# Fitting an antibody to ribosomal protein bS16

A protein surface that mixes oily, polar and charged groups poses an awkward problem. Covering the oily ones is usually favorable, but stripping water from their polar neighbors has a cost that new interactions must repay. The site considered here, on small ribosomal subunit protein bS16 from Bdellovibrionota, spread such a mixture across helix, strands and loops.

Target sequence: MLTVRLSRGGRKNDPVYTIVVTDSRKSRDGGFLEKLGQYNPHDATSLKNVKVDRLKALVASGATLSDTVRTLLSNQKIAL

Starting antibody Fv: VH: QVQLVQSGAEVKKPGASVKVSCKASGYTLTKFLINWMRQAPGQGLEWMGWIFPLLGETKYADKFQGRVTFTLDTSISTAYMELSRLRSDDTAVYYCARKMEGATALLYWGQGTLVTVSS VL: DVVMTQSPLSLPVTLGQPASISCRSSQSLVDSKGNNLLHWYLQKPGQSPQLLIYKASDRFSGVPDRFSGSGSGTDFTLKISRVEAEDVGVYYCMQSLGSTRTFGQGTKLEIK

Backbone model:
């Protein structure tokens, strides 16, 4: 089962997030299939390089969004 | 319309802690950072850090690392700042603020909370 | 850390005369899109800070056009073409490049 989630990077006091798709049969810590965007909450344009068409295709094929990703996209007015 | 309303003034003794609240209305709390600043009497503005309500992630200015904690109660759209081991030079007005849309300038400010630390 | 330096720190001005406030940063405030992440605030006596200018030169809605901002990179200026009594207070620049925020020391504008 494919899940779209945030993957945290960066330093403890300076986080950076990547939107990723993962397979539920793989480890959460390192098992993502592709990067779908970048999210930096401290920037004016917090959501960068978002592959909206790819996200739509993944959801259409049955991928689920984590609650956090769903809220993030809604806050940025991105409809899938 | 966006508003940030802070808790009332507090008087504390050295060594105590204080917790200031910042209640947000007119927007979805999880959309934007809440920044915290302070201003000692007769002094300039000083940035303390931010919390991102969506993820609970925090950034603390180096000066406050280890003494300040930002927390949330999203059920009541409220952010909190707690400063521990208070000293007399922590006497200040404390502000919360949120950025404007489309830029990182701080547009919406709480009314400020005076914290007085005296023996 | 980015250091912000304002000058002057005290600015007595005659009503109707121009005023100019300088803000200098220890490093360039230009982001990857070419924006200058430098903002100007006025704190009137007894009030919270209010936004005047964002991104160095963009006047916030409702701010009188006698206020203007200029500069780029490390050197920025706020100008008031004709000072009015309501302009009294402390002016701050603030940088917002990256994940931190830094204010200048403040410039106290007074009518002499």
């Amino acid at each position: 089962m494919l899940t779209v989630r945030l993957s945290r990077g960066g330093r403890k006091n300076d986080p950076v997030y990547t939107i990723v798709v993962t397979d539920s049969r793989k480890s959460r810590d390192g098992g993502f299939l592709e990067k779908l965007g970048q999210y930096n909450p401290h920037d004016a344009t917090s959501l960068k390089n978002v592959k909206v068409d790819r996200l739509k295709a993944l959801v259409a094929s049955g991928a689920t969004l984590s609650d956090t990703v769903r809220t993030l996209l809604s806050n940025q007015k991105i409809a899938l | 319309q966006v508003q940030l309303v802070q808790s009332g003034a507090e008087v504390k003794k050295p060594g105590a802690s204080v917790k200031v609240s910042c209640k947000a209305s007119g927007y979805t709390l999880t959309k934007f950072l809440i920044n915290w600043m302070r201003q000692a009497p007769g002094q300039g503005l000083e940035w303390m850090g931010w919390i991102f309500p969506l993820l609970g992630e925090t950034k603390y200015a180096d000066k406050f690392q280890g003494r300040v904690t930002f927390t949330l109660d999203t059920s009541i759209s409220t952010a909190y700042m707690e400063l521990s081991r208070l000293r007399s030079d922590d006497t200040a007005v404390y502000y919360c603020a949120r950025k404007m849309e489309g830029a990182t300038a701080l547009l919406y400010w709480g009314q400020g909370t005076l914290v007085t630390v005296s023996s | 850390d980015v250091v912000m330096t304002q000058s002057p720190l005290s600015l007595p001005v005659t009503l109707g005369q121009p005023a100019s406030i300088s803000c200098r940063s220890s490093q360039s405030l230009v982001d990857s899109k070419g924006n200058n992440l430098l903002h100007w605030y006025l704190q009137k006596p007894g009030q919270s800070p209010q936004l005047l200018i964002y991104k160095a030169s963009d006047r916030f809605s409702g701010v009188p056009d006698r206020f203007s901002g200029s500069g780029s990179g490390t050197d920025f200026t706020l100008k008031i073409s004709r000072v009015e009594a309501e302009d009294v207070g402390v002016y701050y620049c603030m940088q917002s490049l990256g994940s931190t925020r830094t204010f200048g020391q403040g410039t106290k504008l007074e009518i002499k």

Residues are numbered sequentially along each chain, not by an antibody scheme. All structures and binding outcomes were computed predictions, not measurements. Each design was made from, and compared with, the current lead, meaning the best sequence up to that point.

## 1. VH K31N

The first replacement exchanged a lysine in CDR-H1 for a shorter, neutral asparagine. The starting antibody could not be placed reliably on the target, so the lysine had no assignable contacts. In terms of predicted binding, the variant was impaired. Its placement was also uncertain, leaving no structural explanation, and the start remained the current lead.

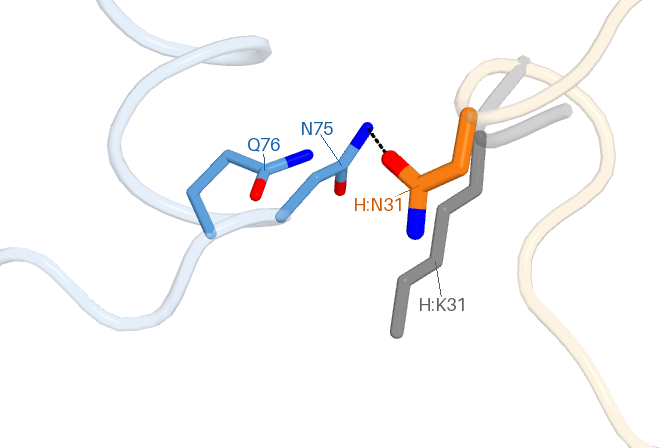
VH K31N near target N75 and Q76, with the old side chain in gray, the new one in orange and target residues in blue. The close-ups each come from a single predicted structure, whose polar contacts are dashed; the description keeps to bonds found in a majority of the models.

## 2. VH T104I + VL S99G

This design removed hydroxyl groups from CDR-H3 and CDR-L3, neither with a known partner. Relative to the current lead, the pair made the antibody a poorer predicted binder. No dependable complex emerged to show which replacement was responsible, and both were dropped.

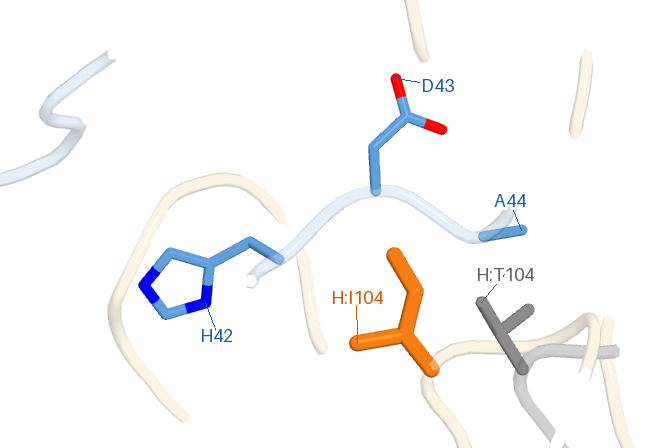
VH T104I beside target H42, D43 and A44.

## 3. VH L54Q

A CDR-H2 leucine, its contacts likewise undefined, became a polar glutamine. The computed binding call was a loss. The binding mode stayed unresolved, so contacts could not explain the result, and leucine was retained.

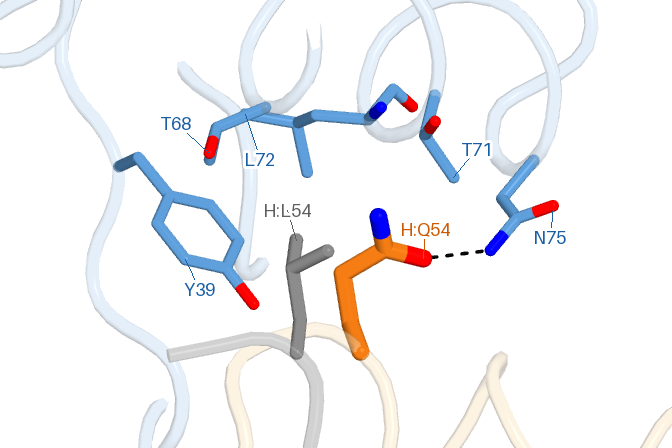
VH L54Q with target Y39, T68, T71, L72 and N75.

## 4. VH F52I

Also in CDR-H2, a phenylalanine with no established partner gave way to a smaller, branched isoleucine. The prediction was strongly favorable. The antibody now settled into a credible position, with VH I52 resting against target P41. Isoleucine plausibly offered the proline ring a nonpolar partner where phenylalanine had been too bulky. This design became the current lead.

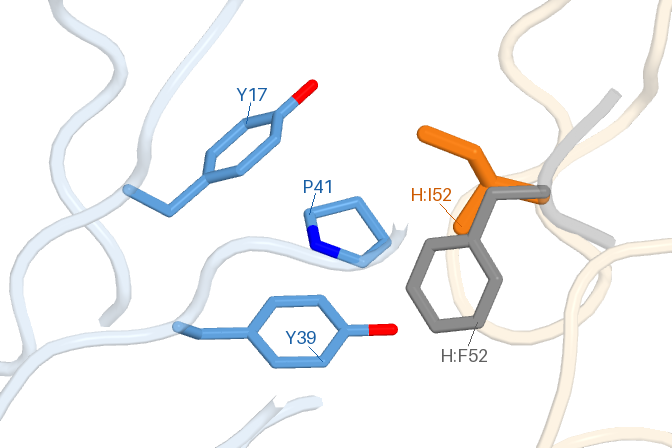
VH F52I with target Y17, Y39 and P41.

## 5. VH L33D + VH I52R

VH L33 in CDR-H1 lay against target P41 and H42, and VH I52 shared that proline. Both were replaced with charged residues. The variant was predicted to perform far worse than the current lead, and it no longer had a well-defined position. Burying charges against a proline ring was probably costly, although the effects of the two replacements could not be separated. Neither was kept.

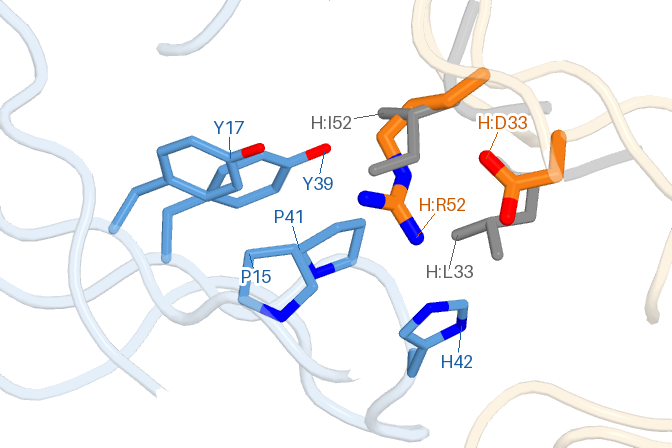
VH L33D + VH I52R amid target P15, Y17, Y39, P41 and H42.

## 6. VH K31Y

In the current lead, VH K31 leaned on N75 in the target's helix. With tyrosine swapped in, the antibody ended up a much weaker predicted binder, with no trustworthy complex to inspect. Asparagine had also lost here, so lysine's flexible reach or its charge may have mattered. Lysine stayed.

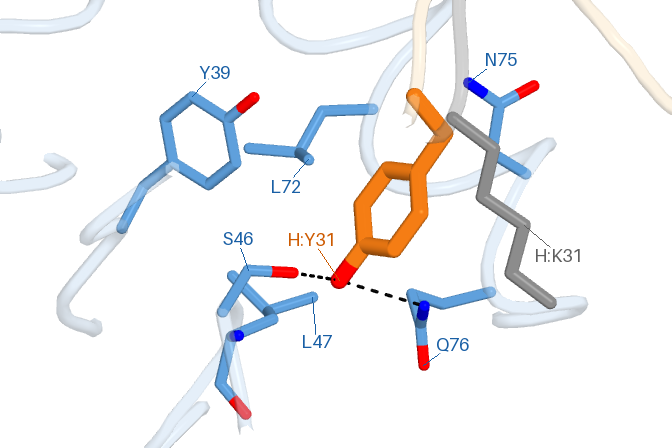
VH K31Y with nearby target residues including Y39, L72, N75 and Q76.

## 7. VH L54F

VH L54 nestled between target Y39 on a strand and target T68, T71 and L72 on the helix. Phenylalanine kept the position hydrophobic but enlarged it. Modelled binding was severely impaired, and the placement became uncertain. A rigid ring likely overfilled the space, while the earlier loss with glutamine suggested that polarity was also unwelcome. The current lead stood.

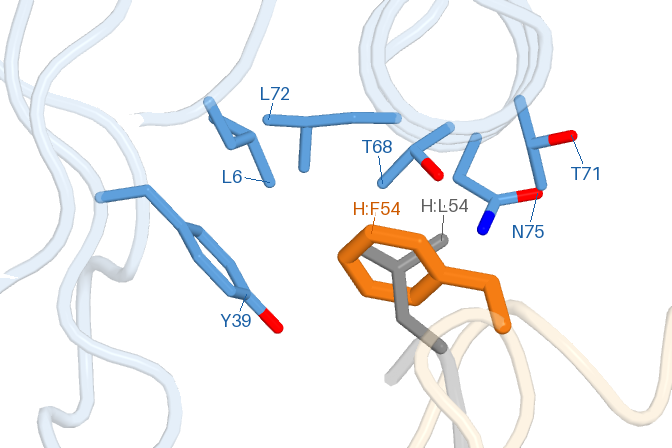
VH L54F among target L6, Y39, T68, T71, L72 and N75.

## 8. VH L55V

The neighboring CDR-H2 leucine, which touched target Y17, was shortened to valine. This made the antibody a better predicted binder than the current lead. VH V55 still met target Y17, while VH W50 and VH E57 both gained contact with target P15. The smaller side chain may have let the loop sit closer to the target's strands. Valine was carried forward.

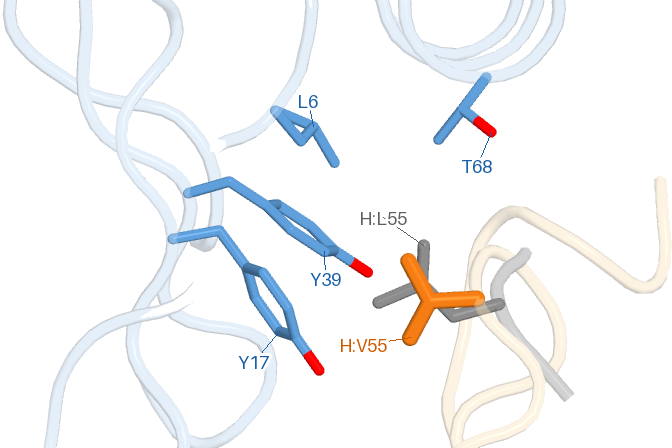
VH L55V with target L6, Y17, Y39 and T68.

## 9. VH V55F

That valine, lying against target Y17, was next replaced with phenylalanine. The computed call was a large loss, and the antibody could no longer be positioned with confidence. With valine ahead of leucine and far ahead of phenylalanine, space here appeared limited, even with an aromatic partner close by. Valine remained.

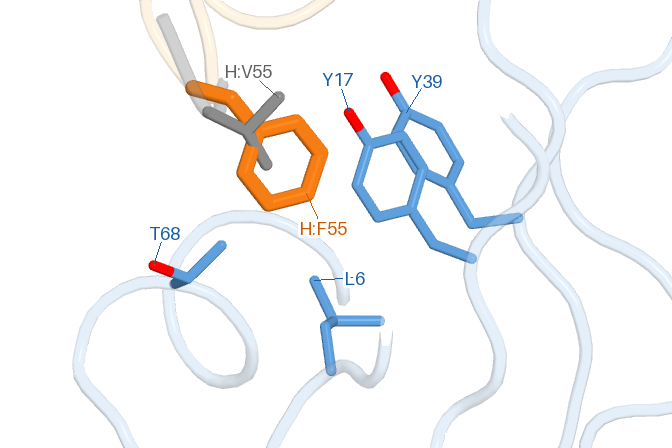
VH V55F with target L6, Y17, Y39 and T68.

## 10. VH L33P

Proline took the place of the CDR-H1 leucine that covered target P41 and H42. The predicted effect was favorable. VH P33 preserved those contacts, VH I52 now reached target H42, and VH K99 in CDR-H3 gained a hydrogen bond to the backbone of target D43. A more compact residue perhaps allowed this target loop to approach more closely. The design became the current lead.

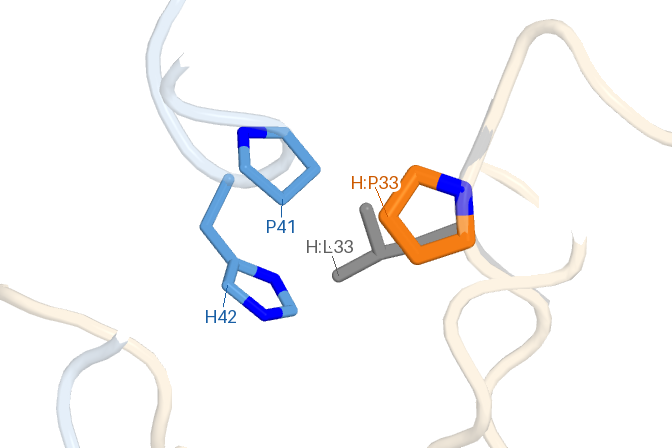
VH L33P beside target P41 and H42.

## 11. VH T28P + VH P33V

Two CDR-H1 positions changed together: VH T28, which only grazed target N75, and VH P33, which sat against target P41 and H42. The variant was predicted to perform better than the current lead.

VH P28 made fuller contact with target N75, and VH V33 kept the partners of the proline it replaced. The hydrogen bond from VH K99 to the backbone of target D43 disappeared, as did a backbone hydrogen bond between VH G102 and target A44. Better packing may have outweighed those losses, but neither replacement could be credited alone. Both were carried forward.

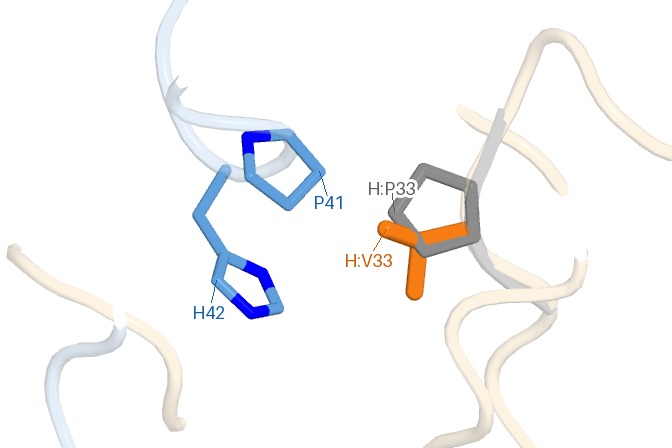
VH P33V beside target P41 and H42.

## 12. VH L54N + VH E57D

This design made VH L54 polar where it met target Y39, T68, T71 and L72. It also shortened VH E57, a CDR-H2 residue that formed a salt bridge with target R8, hydrogen-bonded to target Y17 and touched target P15. With both swapped in, the antibody was expected to bind far more weakly.

VH N54 hydrogen-bonded to the backbone of target T68 and still touched T71, but lost target Y39 and L72. VH D57 kept the salt bridge and hydrogen bond and lay against target R8 and Y17, but no longer reached target P15. VH I52 also picked up target Y17. Lost nonpolar packing around VH position 54 was a plausible cause, though the shorter acid may have contributed. The pair was discarded.

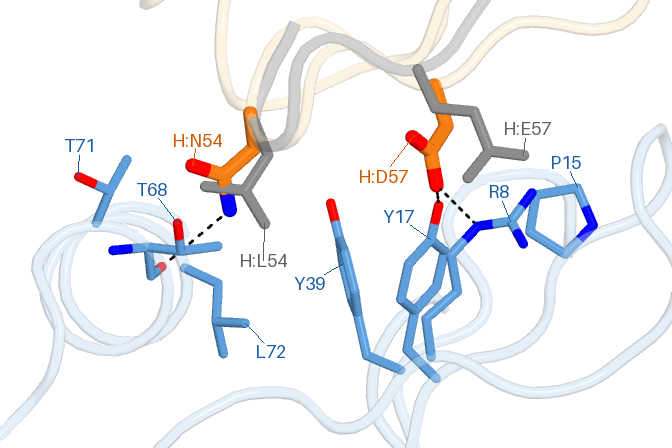
VH L54N + VH E57D with target R8, P15, Y17, Y39, T68, T71 and L72.

## 13. VH K59T

VH K59 in CDR-H2, which touched and hydrogen-bonded to target N13, became threonine. Predicted binding was essentially unchanged. VH T59 made the same kinds of contact with that loop asparagine, suggesting that neither lysine's length nor its charge was needed. The current lead was kept.

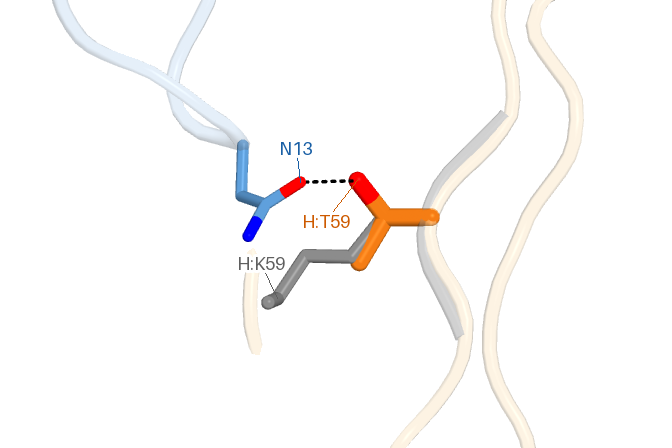
VH K59T beside target N13.

## 14. VH E57W

Tryptophan replaced the glutamate that engaged target R8, P15 and Y17. This made the antibody a far poorer predicted binder than the current lead. VH W57 lay against target R8, but the salt bridge, the hydrogen bond to target Y17 and the contact with target P15 were gone. A large aromatic surface apparently could not substitute for a well-placed carboxylate, and glutamate stayed.

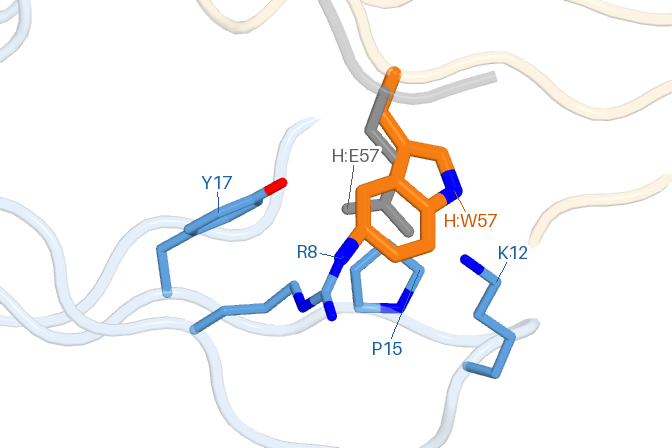
VH E57W with target R8, K12, P15 and Y17.

## 15. VL S99G

VL S99 in CDR-L3 hydrogen-bonded to the backbone of target N13 and touched target H42. This time it became glycine with no accompanying replacement. The computed call was no appreciable change. VL G99 lost the hydrogen bond and only brushed target H42, so those interactions seemed to contribute little. This hinted that VH T104I had caused the loss in design 2, although the background there was different. Serine was retained.

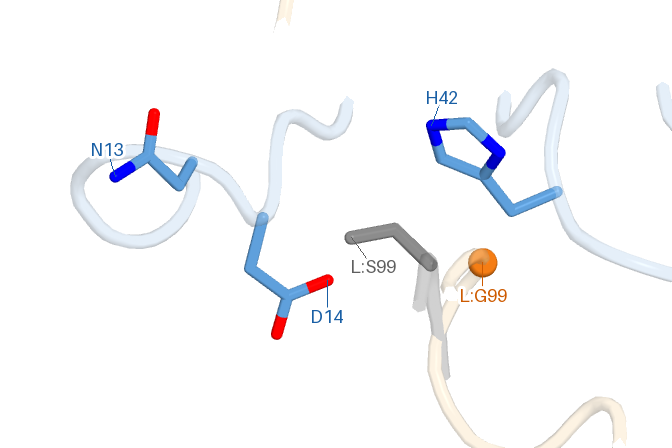
VL S99G with target N13, D14 and H42.

## The resulting antibody

The best overall was design 11, which differed from the start by VH T28P + VH L33V + VH F52I + VH L55V. It was predicted to bind far better than the start, with a confidently modelled interface.

Its sequence: VH: QVQLVQSGAEVKKPGASVKVSCKASGYPLTKFVINWMRQAPGQGLEWMGWIIPLVGETKYADKFQGRVTFTLDTSISTAYMELSRLRSDDTAVYYCARKMEGATALLYWGQGTLVTVSS VL: DVVMTQSPLSLPVTLGQPASISCRSSQSLVDSKGNNLLHWYLQKPGQSPQLLIYKASDRFSGVPDRFSGSGSGTDFTLKISRVEAEDVGVYYCMQSLGSTRTFGQGTKLEIK

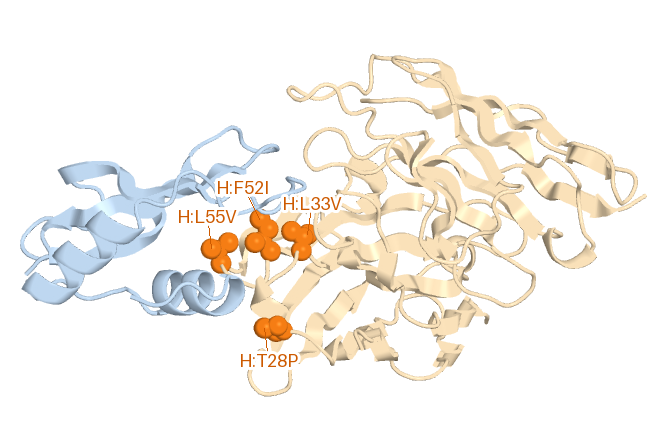
The whole final complex, with the target in pale blue, the antibody in pale orange and side chains that differ from the start as orange spheres.

## What this target wants from a binder

The predictions favored an interface carried mainly by VH, with closely fitted aliphatic side chains in CDR-H2: isoleucine at VH 52 against target P41, leucine at VH 54 between target Y39 and the helix, and valine at VH 55 against target Y17. Beside them, they favored glutamate at VH 57, able to pair with target R8 and hydrogen-bond to target Y17.

In CDR-H1, the preferred combination was a compact valine at VH 33 over target P41 and H42, with proline at VH 28 and lysine at VH 31 against target N75. The positions facing target N13 were more forgiving, accepting threonine at VH 59 or glycine at VL 99.

The predictions argued against aromatic rings at VH 31, 52, 54, 55 and 57, polar amides at VH 54, and charges introduced together at VH 33 and 52. Across the nonpolar part of this site, they favored a snug fit over added bulk.